The binder covers a mixed surface on a bacterial GIY-YIG nuclease family protein: an acidic helix, the neighbouring strands with their small and aromatic side chains, and loops near both ends of the chain.

Target sequence: MSDWTVYIIRCSDDSYYTGITTDVERRFEQHLSGKGAKYFYGRSPVEVVYTEYCENRSLASRREAQIKGLDRAQKIRLFSLPS

The starting design is a 76-residue minibinder that meets this surface with two helices: LEQLIRTFEAFKRQRPRRSRELSRQIAAAEAAAGGSGEGEKKVEELKAAKIRAAALYDRILLQLLIKIIVAIIQNQ

Modelled complex:
């Protein structure tokens, strides 16, 4: 049984990358070493700023799509501390 | 709050799982190393990766814990 995580990475150009994985550290290292998404060919992952558990891949994919549809300000509100 | 706790629990499972995976890779690399520079370099790279992985998971767990605590305080 695999636990799925939706994550957001802040990149070296201050952009935000959204993805899903079963192991955030392994995926982060793949992106860093050039073995991950093409998005990181011209920029480096700097830190994981958001994580969210999902029970399965289908739910993670839906949540990923919702987050990708957010503008920058909306994404920043996701990983800001609750007020 | 429930979602933050579920996420925290998921990382409590991911962290030791990744640590064991890297430890197995380190052990395999050590067994394959014959004192060669290439073999020893691979072992050192894997040990460094294990340290980086622990640091990454610790940061994630700390940030989730802080968010959980803030949420609890705001609900009192």
């Amino acid at each position: 049984m695999s636990d799925w995580t939706v994550y957001i990475i802040r990149c070296s150009d201050d952009s935000y990358y959204t993805g899903i994985t079963t192991d955030v550290e392994r995926r982060f290292e793949q992106h860093l070493s050039g073995k991950g998404a093409k998005y990181f060919y011209g920029r480096s992952p700097v830190e994981v700023v958001y994580t969210e558990y999902c029970e399965n891949r289908s739910l993670a994919s839906r949540r990923e799509a919702q987050i990708k549809g957010l503008d920058r300000a909306q994404k920043i509100r996701l990983f800001s501390l609750p007020s | 709050l429930e979602q933050l706790i579920r996420t925290f629990e998921a990382f409590k499972r991911q962290r030791p799982r990744r640590s064991r995976e890297l430890s197995r890779q380190i052990a395999a690399a050590e067994a394959a190393a014959g004192g060669s520079g290439e073999g020893e370099k691979k072992v050192e790279e894997l040990k460094a990766a294990k340290i980086r992985a622990a640091a990454l998971y610790d940061r994630i767990l700390l940030q989730l814990l802080i968010k959980i605590i803030v949420a609890i305080i705001q609900n009192q």

All structures and outcomes are computed rather than measured, with each effect drawn from a comparison of predicted interfaces.

Trial 1 introduces R18N/L56I. Binder Arg18 forms a salt bridge with target Glu25 and lies against Asp23 and Arg26, while binder Leu56 rests on target Glu25 and Phe28. The predicted result is a large setback. The variant has no reliable placement, possibly because asparagine lacks arginine's charge and reach, although branching at position 56 may also matter.

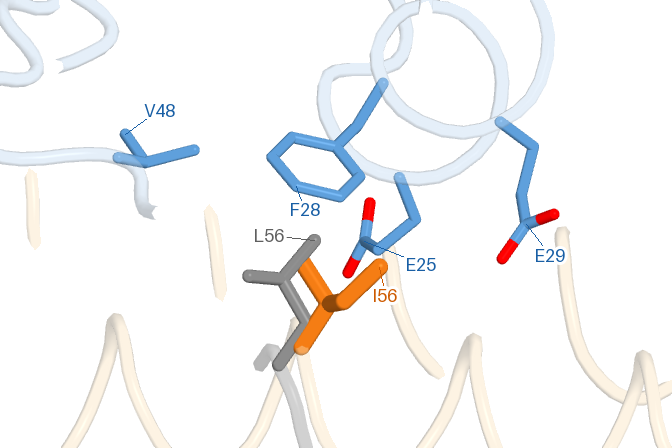
L56I beside target Glu25, Phe28, Glu29 and Val48, with the old side chain gray, the new one orange and target residues blue. In every panel, a dashed line is a polar contact in that particular model; the text goes by what most predictions agree on, which may be fewer bonds.

Trial 2 makes F8Y at a binder position with no consistent target contact. For this variant, predicted binding persists essentially unchanged. Tyr8 also stays clear of the target, which probably leaves its hydroxyl little to do. Elsewhere, binder Gln74 gains contact with target Ser83.

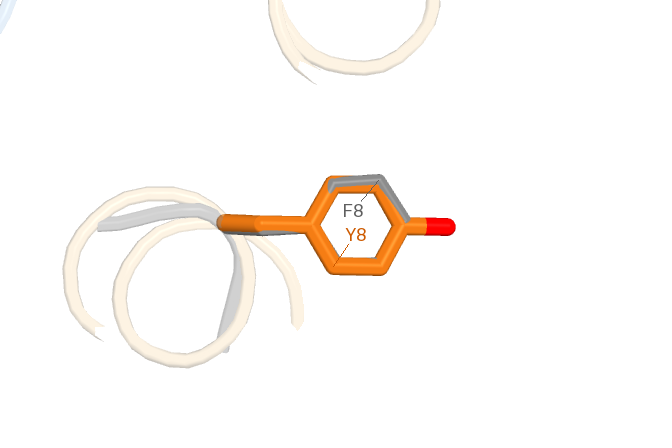
F8Y, with no target residue near enough to draw.

Trial 3 tests V70I, where the binder's valine sits against target Pro82. Versus the current lead, still the starting design, the variant is predicted to bind about equally well. Ile70 loses steady contact with the target, suggesting that this packing contributes little.

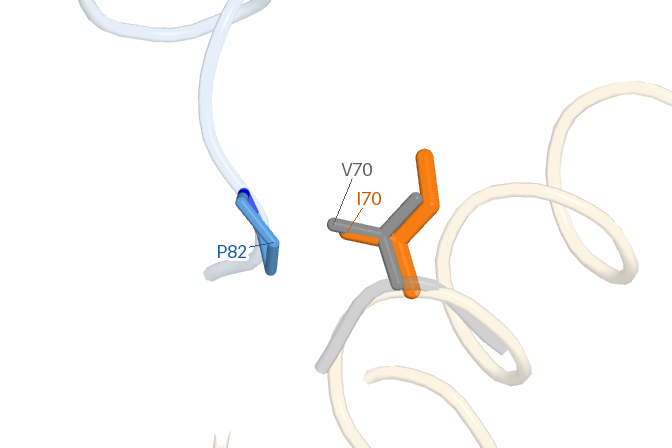
V70I beside target Pro82.

Trial 4 combines Q3Y/K67A. Binder Gln3 touches target Glu52 and hydrogen-bonds to the Tyr53 backbone, while binder Lys67 grazes a nonpolar target patch including Tyr50, Leu78 and Phe79. The computed outcome is a severe setback, with no dependable binding geometry. Tyrosine may be unable to reproduce the backbone bond, but neither substitution is tested alone.

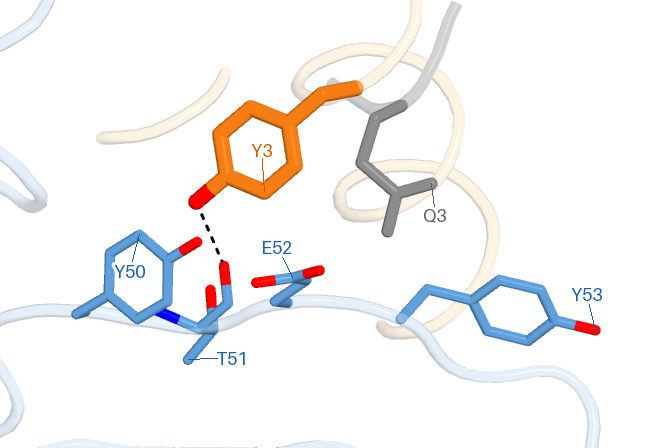
Q3Y beside target Tyr50, Thr51, Glu52 and Tyr53.

Trial 5 applies A10G/K67L, replacing the same lysine and a binder alanine that rests on target Tyr53. Modelled binding deteriorates sharply, and the pose becomes uncertain. Glycine may loosen the first helix while removing a packing methyl group, or the lysine may matter more than its light contacts suggest.

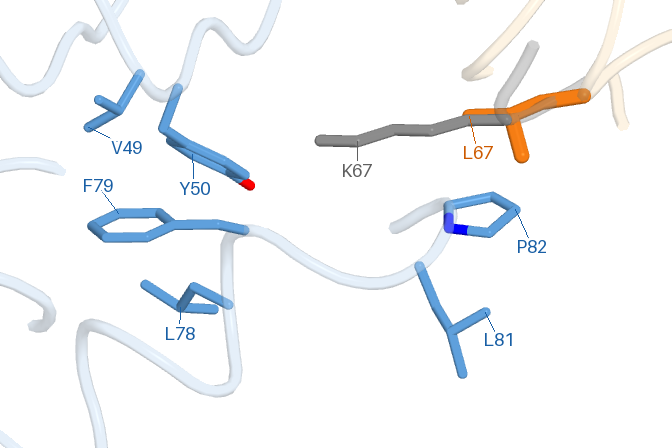
K67L beside target Val49, Tyr50, Leu78, Phe79, Leu81 and Pro82.

Trial 6 makes R17E, where the binder's arginine hydrogen-bonds to the backbone of target Thr22. Versus the current lead, the variant is predicted to be a far weaker binder. Its contacts cannot be assigned. The likely reasons are that glutamate cannot donate that bond and brings negative charge to an already acidic surface.

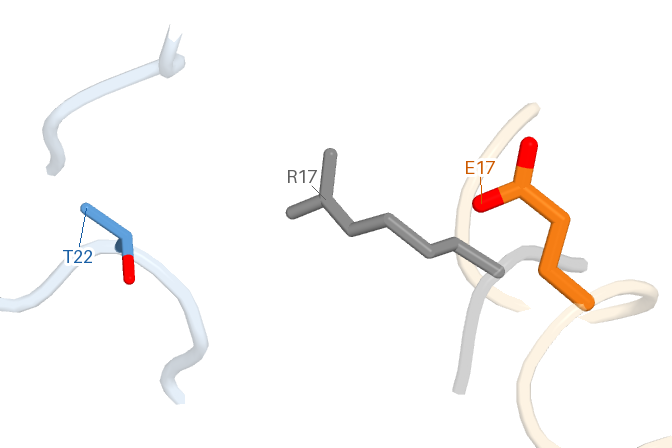
R17E beside target Thr22.

Trial 7 introduces T7Y/L56M. Binder Thr7 lies against target Thr51 and Glu52 and bonds to the Tyr53 backbone, while binder Leu56 meets target Glu25 and Phe28. The prediction is a major setback, without a trustworthy pose. A tyrosine ring may be too bulky so close to the strand, although the pair is not separated.

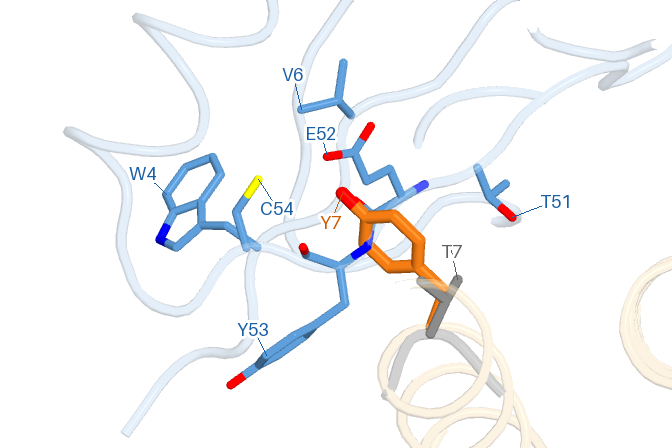
T7Y overlaid on the earlier design's pose, near target Trp4, Val6 and Thr51 through Cys54.

Trial 8 tests Q74I, where the binder's glutamine only brushes target Pro82 and Ser83. Binding is expected to remain about the same. Ile74 fits more closely against both residues, but packing on this terminal loop apparently adds little.

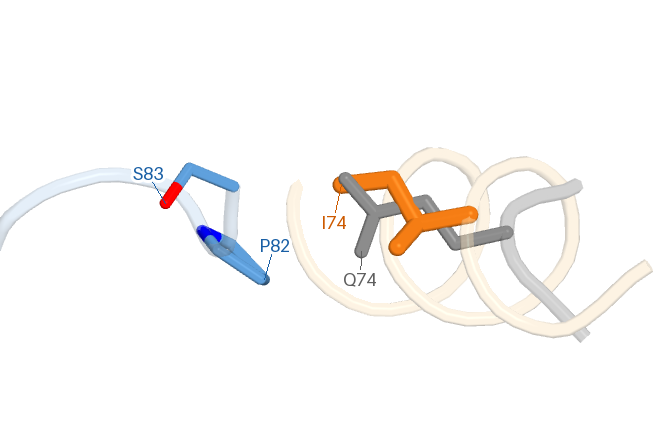
Q74I beside target Pro82 and Ser83.

Trial 9 combines F11L/R13I. Binder Phe11 covers target Thr5, Val24 and Thr51, and binder Arg13 forms a salt bridge with target Asp3. Against the current lead, the variant is modelled as much the weaker binder and cannot be placed reliably. The missing charge pair, poorer filling by leucine, or both could be responsible.

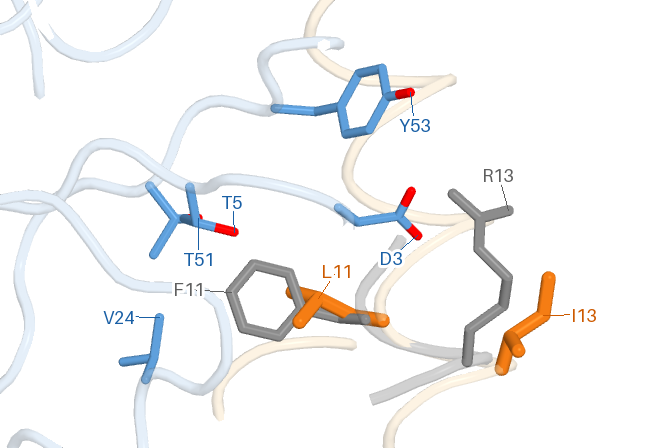
F11L/R13I overlaid on the earlier design's pose, near target Asp3, Thr5, Val24, Thr51 and Tyr53.

Trial 10 applies E21M/K67N. Binder Glu21 sits near the like-charged target Asp23, and binder Lys67 skims the nonpolar patch. The computed result is a large setback, leaving the geometry unresolved. Any relief of repulsion appears outweighed, perhaps because asparagine suits helices poorly, but the earlier contacts do not explain the loss.

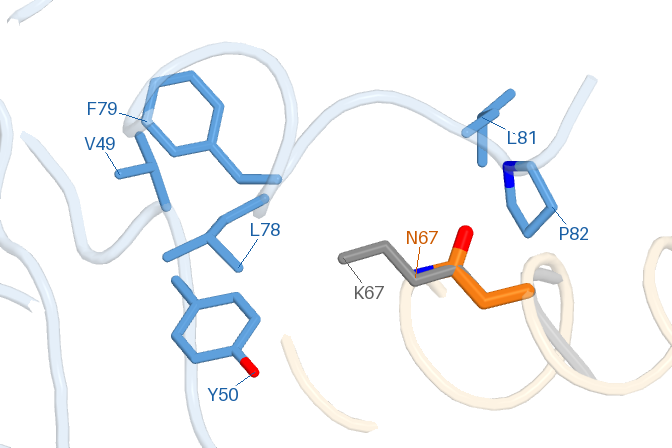
K67N overlaid on the earlier design's pose, near target Val49, Tyr50, Leu78, Phe79, Leu81 and Pro82.

Trial 11 makes Y57F. The binder's tyrosine leans on target Glu25 and hydrogen-bonds to its backbone and to Asp23. Predicted binding improves, and this variant becomes the current lead. Phe57 keeps the packing without the hydrogen bonds, and binder Arg6 gains a salt bridge with target Glu55. The hydroxyl's bonds may not have repaid the cost of removing it from water.

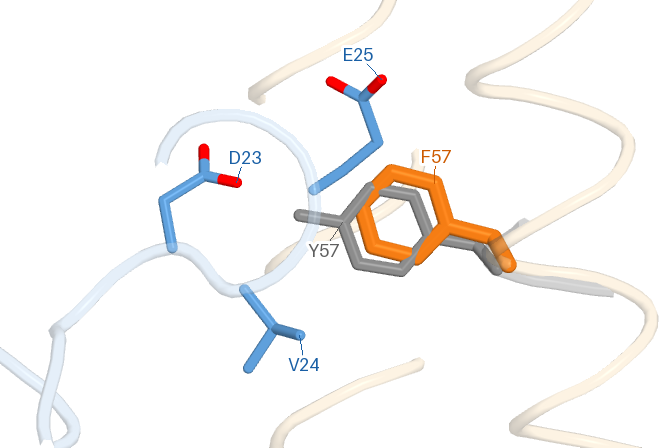
Y57F beside target Asp23, Val24 and Glu25.

Trial 12 introduces R13K/R17E, changing the binder arginines that engage target Asp3 and the Thr22 backbone, respectively. Versus the current lead, the variant is expected to bind far more weakly. No credible pose emerges. R17E alone has a similar effect in trial 6, so it could account for this result, and tolerance of Lys13 remains unknown.

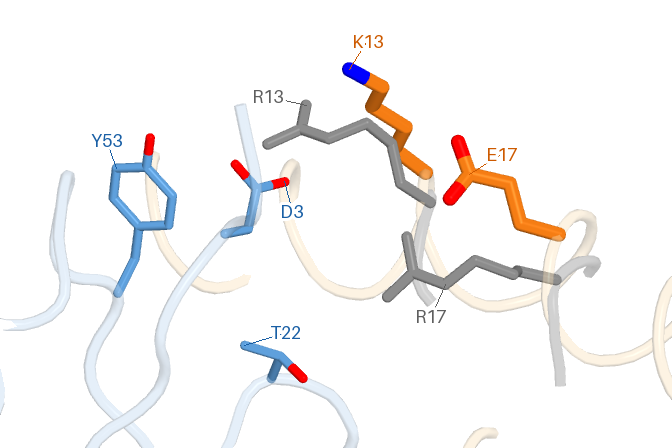
R13K/R17E beside target Asp3, Thr22 and Tyr53.

Trial 13 tests Q14H/E21R. Binder Gln14 hydrogen-bonds to target Thr5 and the Val24 backbone, while binder Glu21 neighbours target Asp23. The modelled outcome is a severe setback, with uncertain placement. Histidine may not match the amide's bonding geometry, and Arg21 could be repelled by target Arg26 despite complementing Asp23.

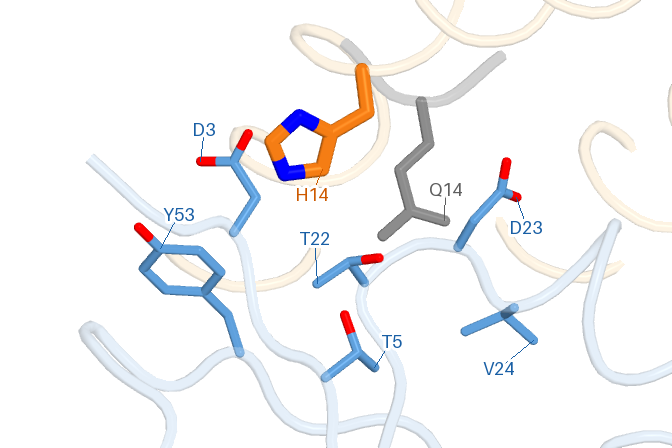
Q14H beside target Asp3, Thr5, Thr22, Asp23, Val24 and Tyr53.

Trial 14 combines R18M/F57Y. Both binder residues meet target Glu25, Arg18 through a salt bridge and Phe57 through packing. Computed binding deteriorates greatly, and no reliable contacts can be read. The starting design accommodates Tyr57, so loss of the arginine's charge is the likelier main cause, consistent with trial 1.

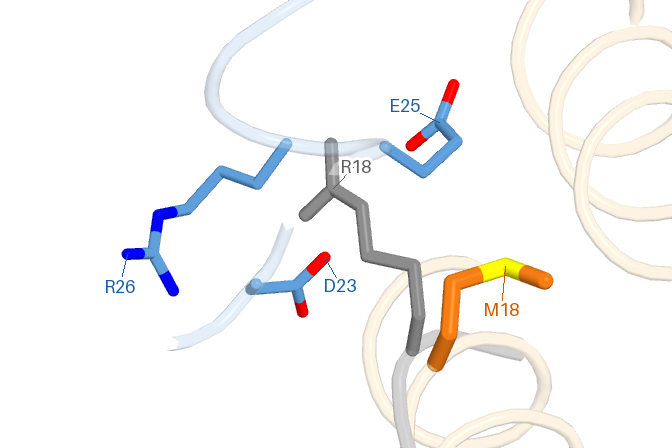
R18M overlaid on the earlier design's pose, near target Asp23, Glu25 and Arg26.

Trial 15 applies A49V/A71V. Binder Ala49 just reaches target Glu25 and Glu29, while binder Ala71 has no regular partner on the target. Versus the current lead, the variant is predicted to be the stronger binder, and both substitutions carry forward. Val49 settles against target Glu29, and Val71 lightly touches Pro82. The larger side chains plausibly fill space at the interface edges, though their shares are unknown.

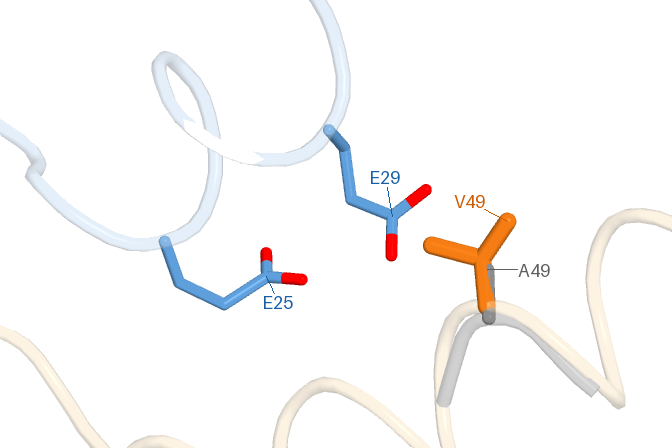
A49V beside target Glu25 and Glu29.

Trial 16 introduces F11M/L56M. Binder Phe11 covers target Thr5, Val24 and Thr51, and binder Leu56 now contacts target Glu25, Phe28 and Val48. The predicted result is an improvement, and both substitutions are kept. Met11 retains the same partners, while Met56 keeps Glu25 and Phe28 but leaves Val48. Binder Arg13 and Gln14 gain packing against target Asp3, and Gln14 also bonds to its backbone, whereas binder Gln63 loses a bond to the target's Val48 backbone. Flexible methionines may let the helices seat more comfortably. Tolerance of Met56 here also points toward Tyr7 as the problem in trial 7.

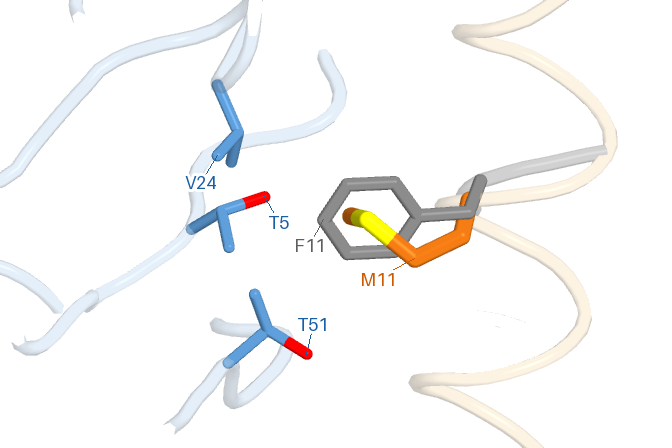
F11M beside target Thr5, Val24 and Thr51.

The best design overall carries F11M/A49V/L56M/Y57F/A71V, has a confidently modelled interface and is predicted to bind far better than the start.

Final sequence: LEQLIRTFEAMKRQRPRRSRELSRQIAAAEAAAGGSGEGEKKVEELKAVKIRAAAMFDRILLQLLIKIIVVIIQNQ

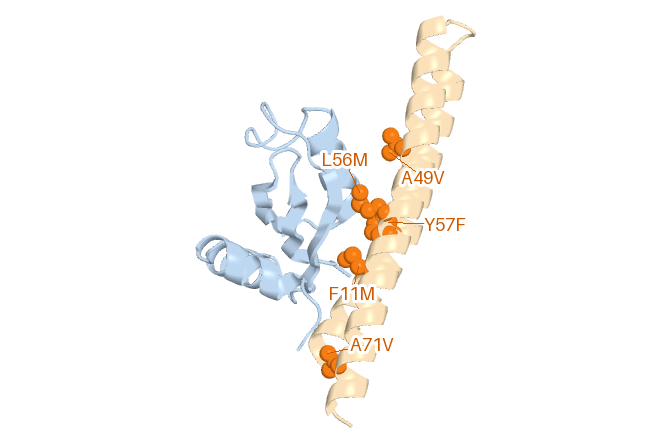
The whole final complex, with the target pale blue, the binder pale orange and side chains that differ from the start shown as orange spheres.

On the binder's first helix, the predictions favor positive charge and well-placed hydrogen bonds. Arg6, Arg13, Arg17 and Arg18 complement target Glu55, Asp3 and Glu25, while binder Gln3, Thr7 and Gln14 bond to the target backbone and Ala10 fits against target Tyr53. On the second helix, Arg52 pairs with target Glu29. For packing, the predictions favor methionines together at binder positions 11 and 56, phenylalanine over tyrosine at 57, and valines together at 49 and 71. The substitutions tried at 8, 70 and 74 make little difference.

The clearest thing to avoid is negative charge at binder position 17. Paired substitutions also argue, less decisively, against uncharged residues at 13 or 18, aromatic rings at 3, 7 or 14, glycine at 10, and replacing Glu21 or Lys67.